# A nanobody against a Fructilactobacillus DUF1659 protein

The nanobody covers a surface of the Fructilactobacillus DUF1659 domain-containing protein where a helix lies beside strands and a loop. Aromatic and aliphatic side chains fill much of this patch, and the helix also carries polar and charged ones.

Target sequence: MKKNWLKTTATFTMVGEAHLKGRKVNYANLVDNISDEQLAKFGAILSDLSGEAVQKIVVNNSSVIAE

Starting nanobody: EVQLVESGGGLVQPGGSLTLSCAASGFTFSLFSMAWYRQAPGKKRELVAGILDDGSTLYMDSVKGRFTISRDNAKNSVYLQMNSLRAEDTAVYYCARGSRPSGSSRSVGPSWGQGTLVTVSS

Backbone model:
């Protein structure tokens, strides 16, 4: 049996005047083993777009274990 | 002077393809993250895809598997290949430069172009 990476996604929680409790945005097609620095850079791109701050990032990794 | 010039927009049928291009000048292109945003009539501007200085990419969920962002540092250009286009992809697409060059903690402010219109008509 072997483990094969399928995908990595990230959910960014953005906060600002319009969303004090935070709003979530999902993004996909991240690379396997994406670093904290790379995630912060993507967060900065989102902040540039909306003027909101990144409160947190949740990273989801999916793999399959198969013959 | 920072300049970002988008091209490649047009009218296309559902299921069709377009390639958007963005020519950049006035900054050290290889140090910056680049992105494509879009804004449909009556909607908020949204990040479609981003590409870091190291080539790592990110896509919004609704375009996953259909759109591909790429960059060519030798040509100071960023591209968005759009396949399997749908009516909901109709929008003005903007090329953008991230606000922070690689290796710097200081923001220089984001820049974006004038946009190129993509119309997907059923």
């Amino acid at each position: 049996m072997k483990k094969n990476w399928l995908k990595t996604t990230a959910t960014f929680t953005m906060v600002g005047e319009a969303h004090l409790k935070g709003r979530k945005v999902n993004y996909a097609n991240l690379v396997d083993n994406i670093s904290d620095e790379q995630l912060a850079k993507f967060g900065a791109i989102l902040s540039d777009l909306s003027g909101e701050a990144v409160q947190k990032i949740v990273v989801n990794n999916s793999s399959v274990i198969a013959e | 002077e920072v300049q970002l010039v988008e091209s490649g927009g047009g009218l296309v049928q559902p299921g069709g393809s377009l390639t958007l291009s963005c020519a950049a000048s006035g900054f050290t292109f290889s140090l910056f993250s680049m992105a494509w945003y879009r804004q449909a009539p009556g909607k908020k501007r949204e990040l479609v895809a981003g590409i870091l200085d190291d080539g790592s990419t990110l896509y919004m969920d609704s375009v996953k598997g259909r759109f591909t962002i790429s960059r060519d540092n030798a040509k100071n250009s960023v591209y968005l290949q759009m396949n399997s286009l749908r009516a909901e992809d109709t929008a003005v697409y903007y090329c953008a430069r991230g606000s922070r060059p690689s290796g710097s903690s200081r923001s220089v402010g984001p820049s974006w172009g004038q946009g190129t219109l993509v119309t997907v008509s059923s």

Numbering is sequential along each chain, with no antibody scheme. None of these binders has been made or tested, so structures and outcomes alike are predictions.

The target helix presents Q38, K41, F42, I45, L46, D48 and L49, alongside F12 and the stretch from N26 to L30. The binder's CDR2 spans both parts, CDR1 meets target I45, CDR3 meets target D48, and framework residues extend the footprint.

## Trial 1: L58M+Y59Q

In the modelled complex, L58M+Y59Q binds more favorably than the starting nanobody and becomes the working design. In CDR2, M58 rests against target F12, Y27, L30 and F42, as leucine does. Binder Q59 keeps the backbone hydrogen bond to target A28 and the contact with N29. These unchanged partners do not explain the gain, and this trial cannot separate the mutations.

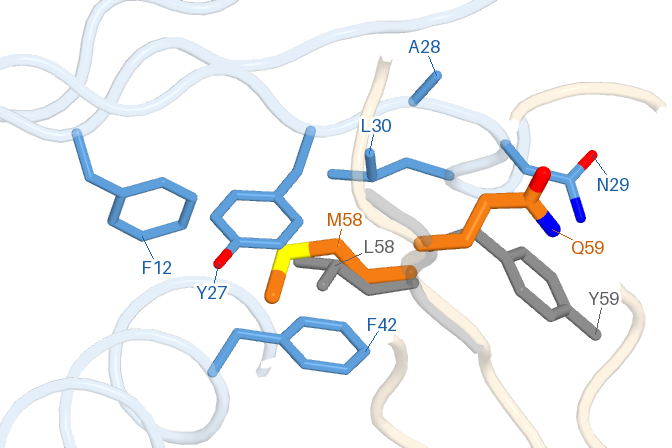
L58M+Y59Q beside target F12, Y27, A28, N29, L30 and F42, with old side chains gray, new ones orange and target residues blue. Each close-up shows one of several predicted models, with close polar atoms joined by dashes; the text goes by what most predictions agree on, which may be fewer bonds.

## Trial 2: L52V+S99A

The computed verdict on L52V+S99A is a loss. In CDR2, L52 reaches target Q38, K41 and F42, while the shorter valine reaches only K41. In CDR3, alanine gives up serine's hydrogen bonds to target D48, and framework R45 also leaves target L49. Either mutation could loosen the hold on the helix.

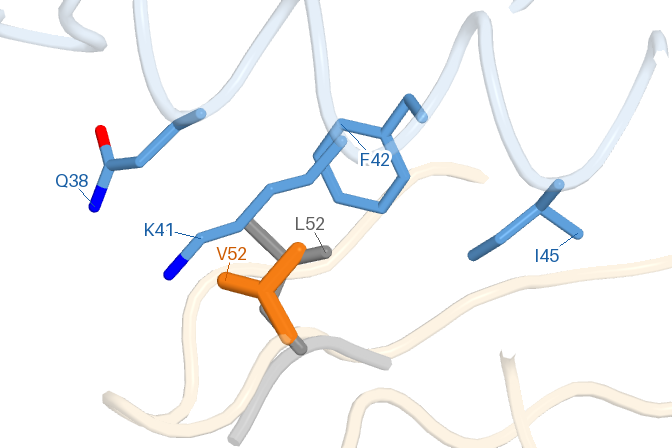
L52V with target Q38, K41, F42 and I45.

## Trial 3: S33M+Q59A

S33M+Q59A leaves the predicted stability of the complex about the same and is not kept. In CDR1, methionine retains serine's contact with target I45 and adds K41. Binder A59 loses target N29 but keeps the bond to A28, which uses only backbone atoms. The effects may cancel, or both may be small.

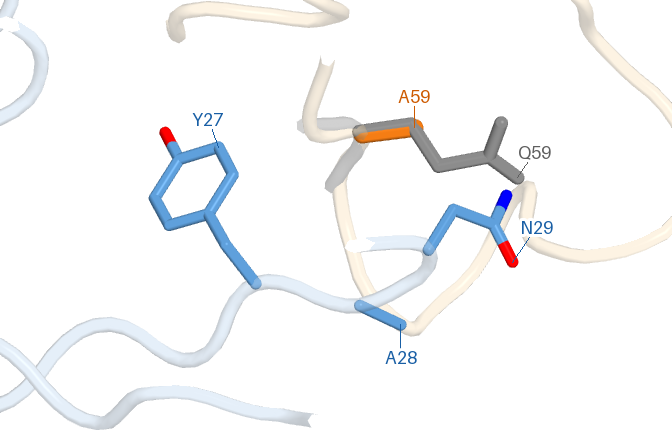
Q59A with target Y27, A28 and N29.

## Trial 4: D54Q+T57L

Flagging D54Q+T57L: predicted binding is probably indistinguishable from the working design, which stays. Binder position 54 loses its hydrogen bond to target Q38, while leucine at 57 settles against target N29, which threonine only grazes. The added packing may offset the lost bond.

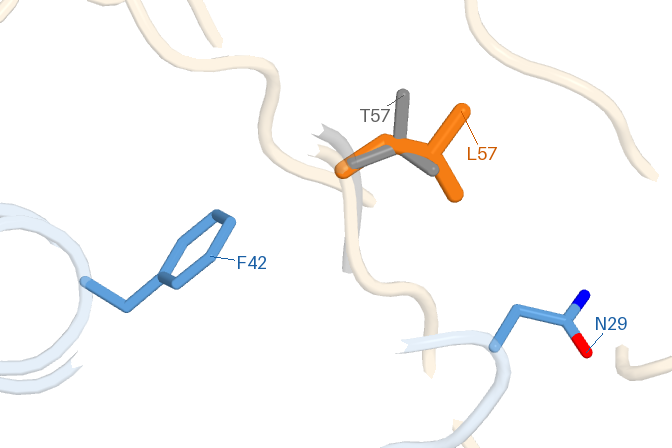
T57L with target N29 and F42.

## Trial 5: S102G

In the modelled complex, S102G binds about as favorably as the working design and is set aside. This CDR3 serine only brushes target K41, and glycine makes no lasting contact, so there seems little to lose here.

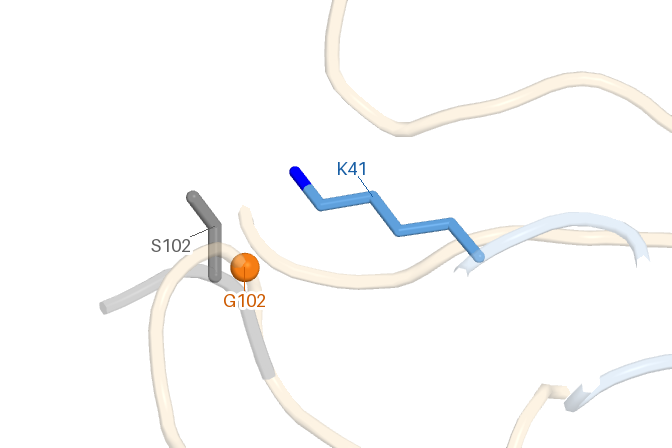
S102G with target K41.

## Trial 6: S33D

The computed verdict on S33D is a gain, and it joins the working design. Aspartate keeps the contact with target I45 and forms a salt bridge to target K41, already a partner of binder D53. Pairing these opposite charges is the likely benefit. The framework may contribute too, as binder K44 gains a hydrogen bond to target H19, and binder R45 to the backbone of target L49.

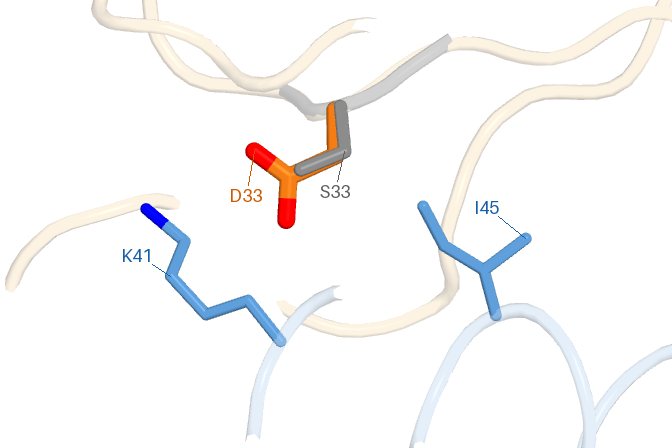
S33D with target K41 and I45.

## Trial 7: D53W+G98R

D53W+G98R is predicted to destabilize the complex severely. Where glycine hardly reaches the helix, R98 in CDR3 lies along target A44, I45 and D48 and forms a salt bridge with D48. Tryptophan, however, removes the bridge from binder D53 to target K41. Binder D33 also leaves target I45, and the new framework bonds disappear, although binder Y37 gains one to the I45 backbone. Lost charge pairing, added bulk or both could be responsible.

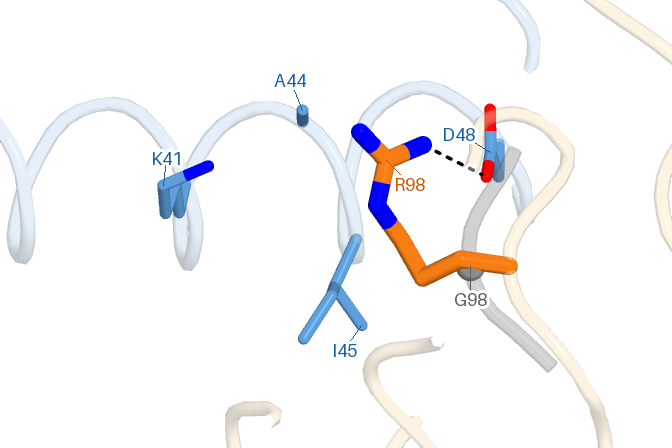
G98R with target K41, A44, I45 and D48.

## Trial 8: L52Y

Flagging L52Y: predicted binding is probably far looser than in the working design. Leucine fits among target Q38, K41 and F42, where a large phenol ring may lack room. The variant cannot be placed reliably on the target, so crowding remains an inference.

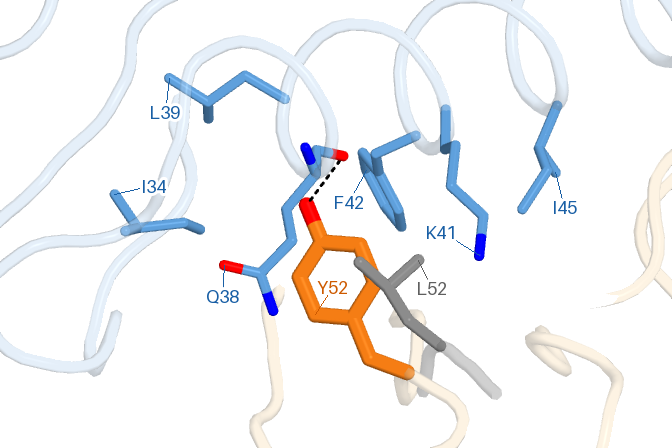
L52Y with target I34, Q38, L39, K41, F42 and I45.

## Trial 9: Q59E+P110R

In the modelled complex, Q59E+P110R binds far less favorably than the working design. Glutamate keeps glutamine's contacts, which now include a hydrogen bond to target N29. In CDR3, arginine stays against target D48 and adds a bond to its backbone. These local contacts do not explain the loss. Elsewhere, binder K44 and R45 lose their hydrogen bonds while binder Y37 gains one, suggesting that the framework sits differently.

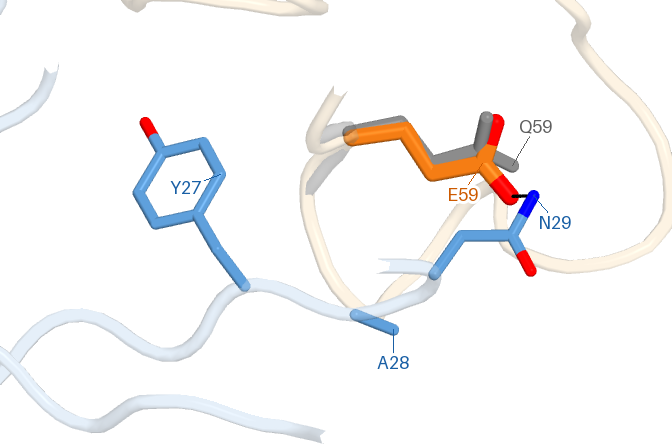
Q59E with target Y27, A28 and N29.

## Trial 10: M58L

The computed verdict on M58L is a loss. Leucine meets the same target F12, Y27, L30 and F42, but binder D33 loses target I45 and binder K44 loses target H19. This reversion isolates position 58 and supports a role for methionine in trial 1. Its flexible, unbranched chain may fit the hydrophobic cluster better.

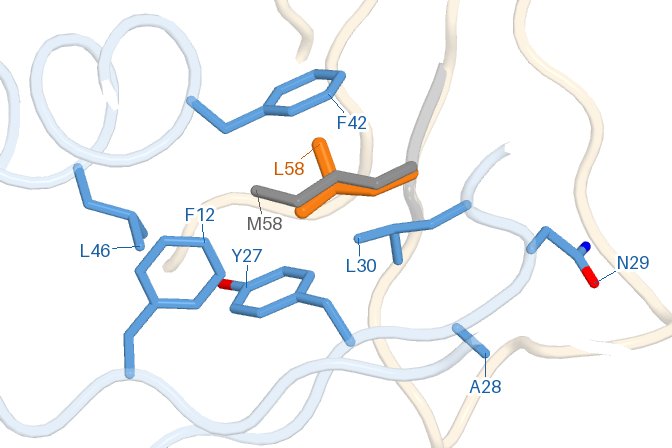
M58L with target residues including F12, Y27, L30 and F42.

## Trial 11: D33N+Q59Y

The predicted outcome of D33N+Q59Y is a less stable complex. Neutral asparagine still touches target I45 but cannot form the salt bridge to K41. Tyrosine keeps the backbone bond to target A28 and lies against N29, without glutamine's hydrogen bond to that residue. Either missing polar interaction could account for the decline.

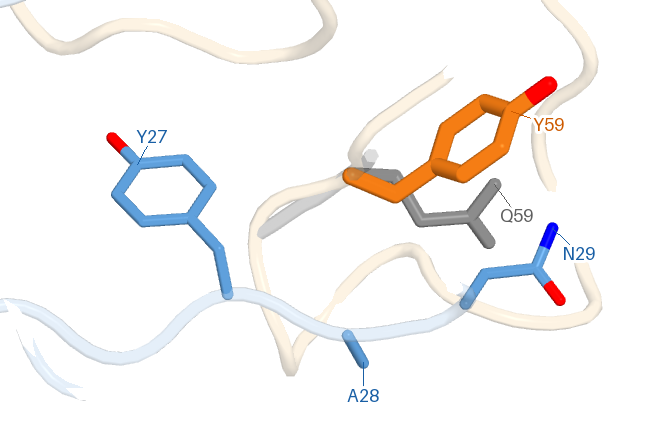
Q59Y with target Y27, A28 and N29.

## Trial 12: L52H+T57V

Flagging L52H+T57V: binding is expected to be far looser than in the working design. No dependable pose emerges, so the new contacts are unknown. Binder T57 is marginal to the interface, whereas L52 sits against target Q38, K41 and F42. A polar ring at 52 is the likelier culprit given L52Y, but it is not tested alone.

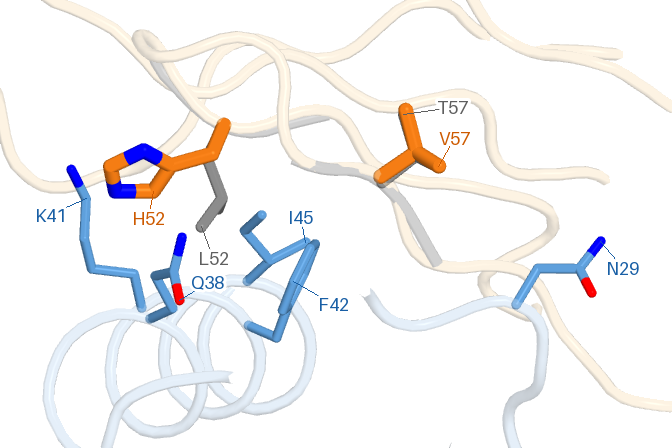
L52H+T57V laid onto the earlier design's pose, with target N29, Q38, K41, F42 and I45.

## Trial 13: M58W

M58W is modelled to bind far less favorably than the working design. Its placement is too uncertain to assign contacts. Tryptophan is hydrophobic, but its rigid double ring probably exceeds the space that methionine or leucine occupies among target F12, Y27, L30 and F42.

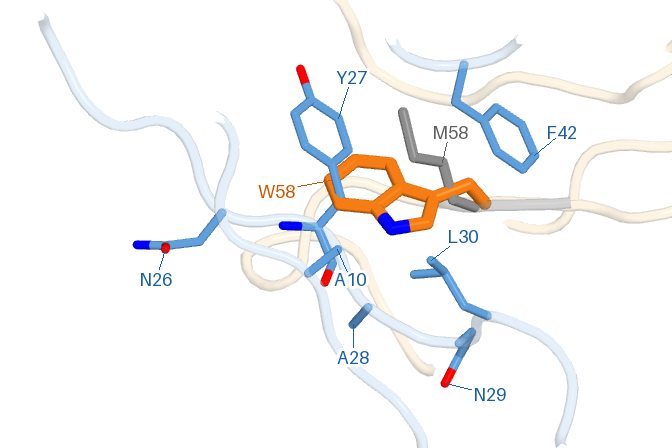
M58W laid onto the earlier design's pose, with target residues including Y27, L30 and F42.

## Trial 14: D33Q+S56I

The computed verdict on D33Q+S56I is a gain, and both mutations enter the working design. In CDR2, isoleucine trades serine's hydrogen bond to target Q38 for nonpolar contact with V31 and F42. Binder Q33 gives up the salt bridge but lies against target K41 and I45. Binder S102 gains a hydrogen bond to target K41, while binder K44 and D61 lose target H19 and N26, respectively. Burying more hydrophobic surface may outweigh the losses, though neither mutation can be credited alone.

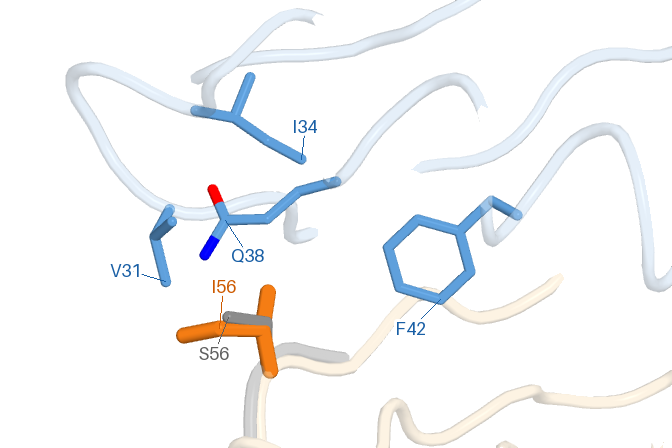
S56I with target V31, I34, Q38 and F42.

## Trial 15: G50A+S99T

G50A+S99T is predicted to destabilize the complex. In CDR2, alanine presses on target F42, which glycine only skims. Threonine sits against target D48 and keeps the side-chain hydrogen bond but loses the one from its backbone. Binder S102 loses its bond to target K41 and binder P110 leaves target D48, although binder D61 regains target N26. Either extra methyl group might displace CDR3.

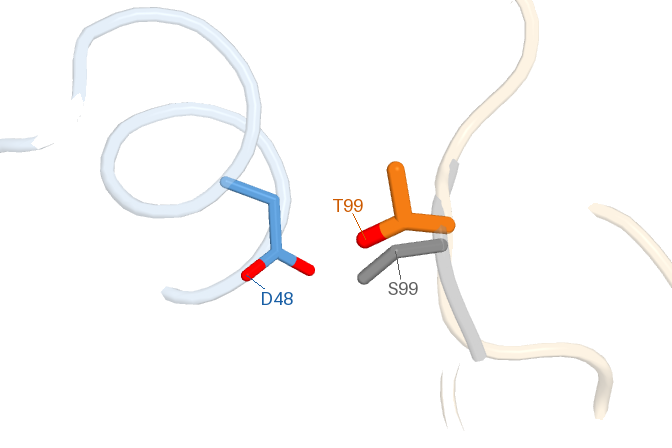
S99T with target D48.

## Trial 16: G98K

Flagging G98K: predicted binding is probably looser than in the working design. Unlike glycine, lysine lies across target A44, I45 and D48 and forms a salt bridge with D48, while binder D61 regains target N26. These added contacts do not explain the loss. Arginine here also appears in a losing variant, so the loop may need glycine's flexibility, or partly burying a charge may cost more than the bridge returns.

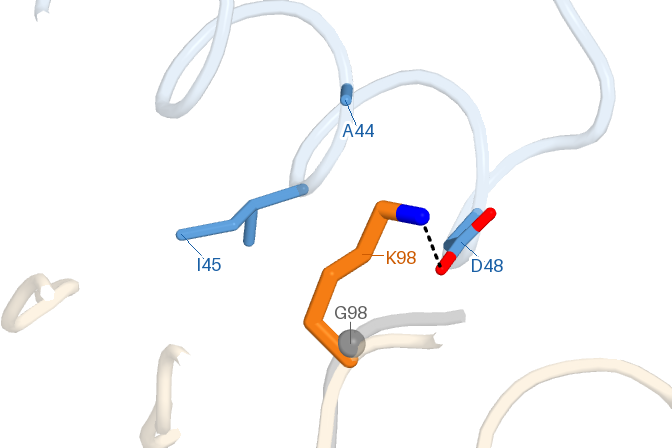
G98K with target A44, I45 and D48.

## S33Q+S56I+L58M+Y59Q and what the target wants

The best design is the one from trial 14, carrying S33Q+S56I+L58M+Y59Q relative to the start. Its predicted binding is far better than the starting nanobody's, with moderate confidence in the modelled interface.

Final sequence: EVQLVESGGGLVQPGGSLTLSCAASGFTFSLFQMAWYRQAPGKKRELVAGILDDGITMQMDSVKGRFTISRDNAKNSVYLQMNSLRAEDTAVYYCARGSRPSGSSRSVGPSWGQGTLVTVSS

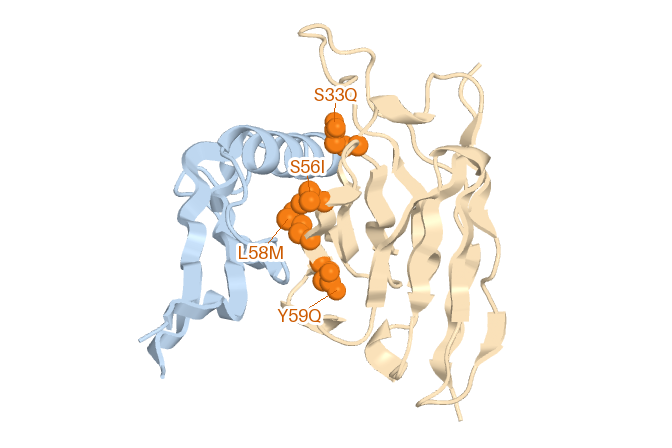
The whole final complex, with the target pale blue, the binder pale orange and side chains that differ from the start as orange spheres.

The predictions favor medium-sized hydrophobic CDR2 side chains around target F42: leucine at 52, methionine at 58 and, together with Q33, isoleucine at 56. Framework Y37, R45, L47 and M60 continue the packing over target Y27 and the helix, though none is varied.

Polar contacts surround this core. The favored design pairs binder D53 with target K41, binder S99 with target D48, and binder Q59 with target A28 and N29, although the evidence for each comes from paired mutations. At binder position 33, aspartate beats serine, yet the best design has glutamine, so a charge there appears optional.

The predictions disfavor rings at binder positions 52 and 58, and long positive side chains in place of binder G98. Shortening binder L52 or replacing binder S99 also accompanies losses. On this surface, side-chain fit appears to matter more than simply adding contacts.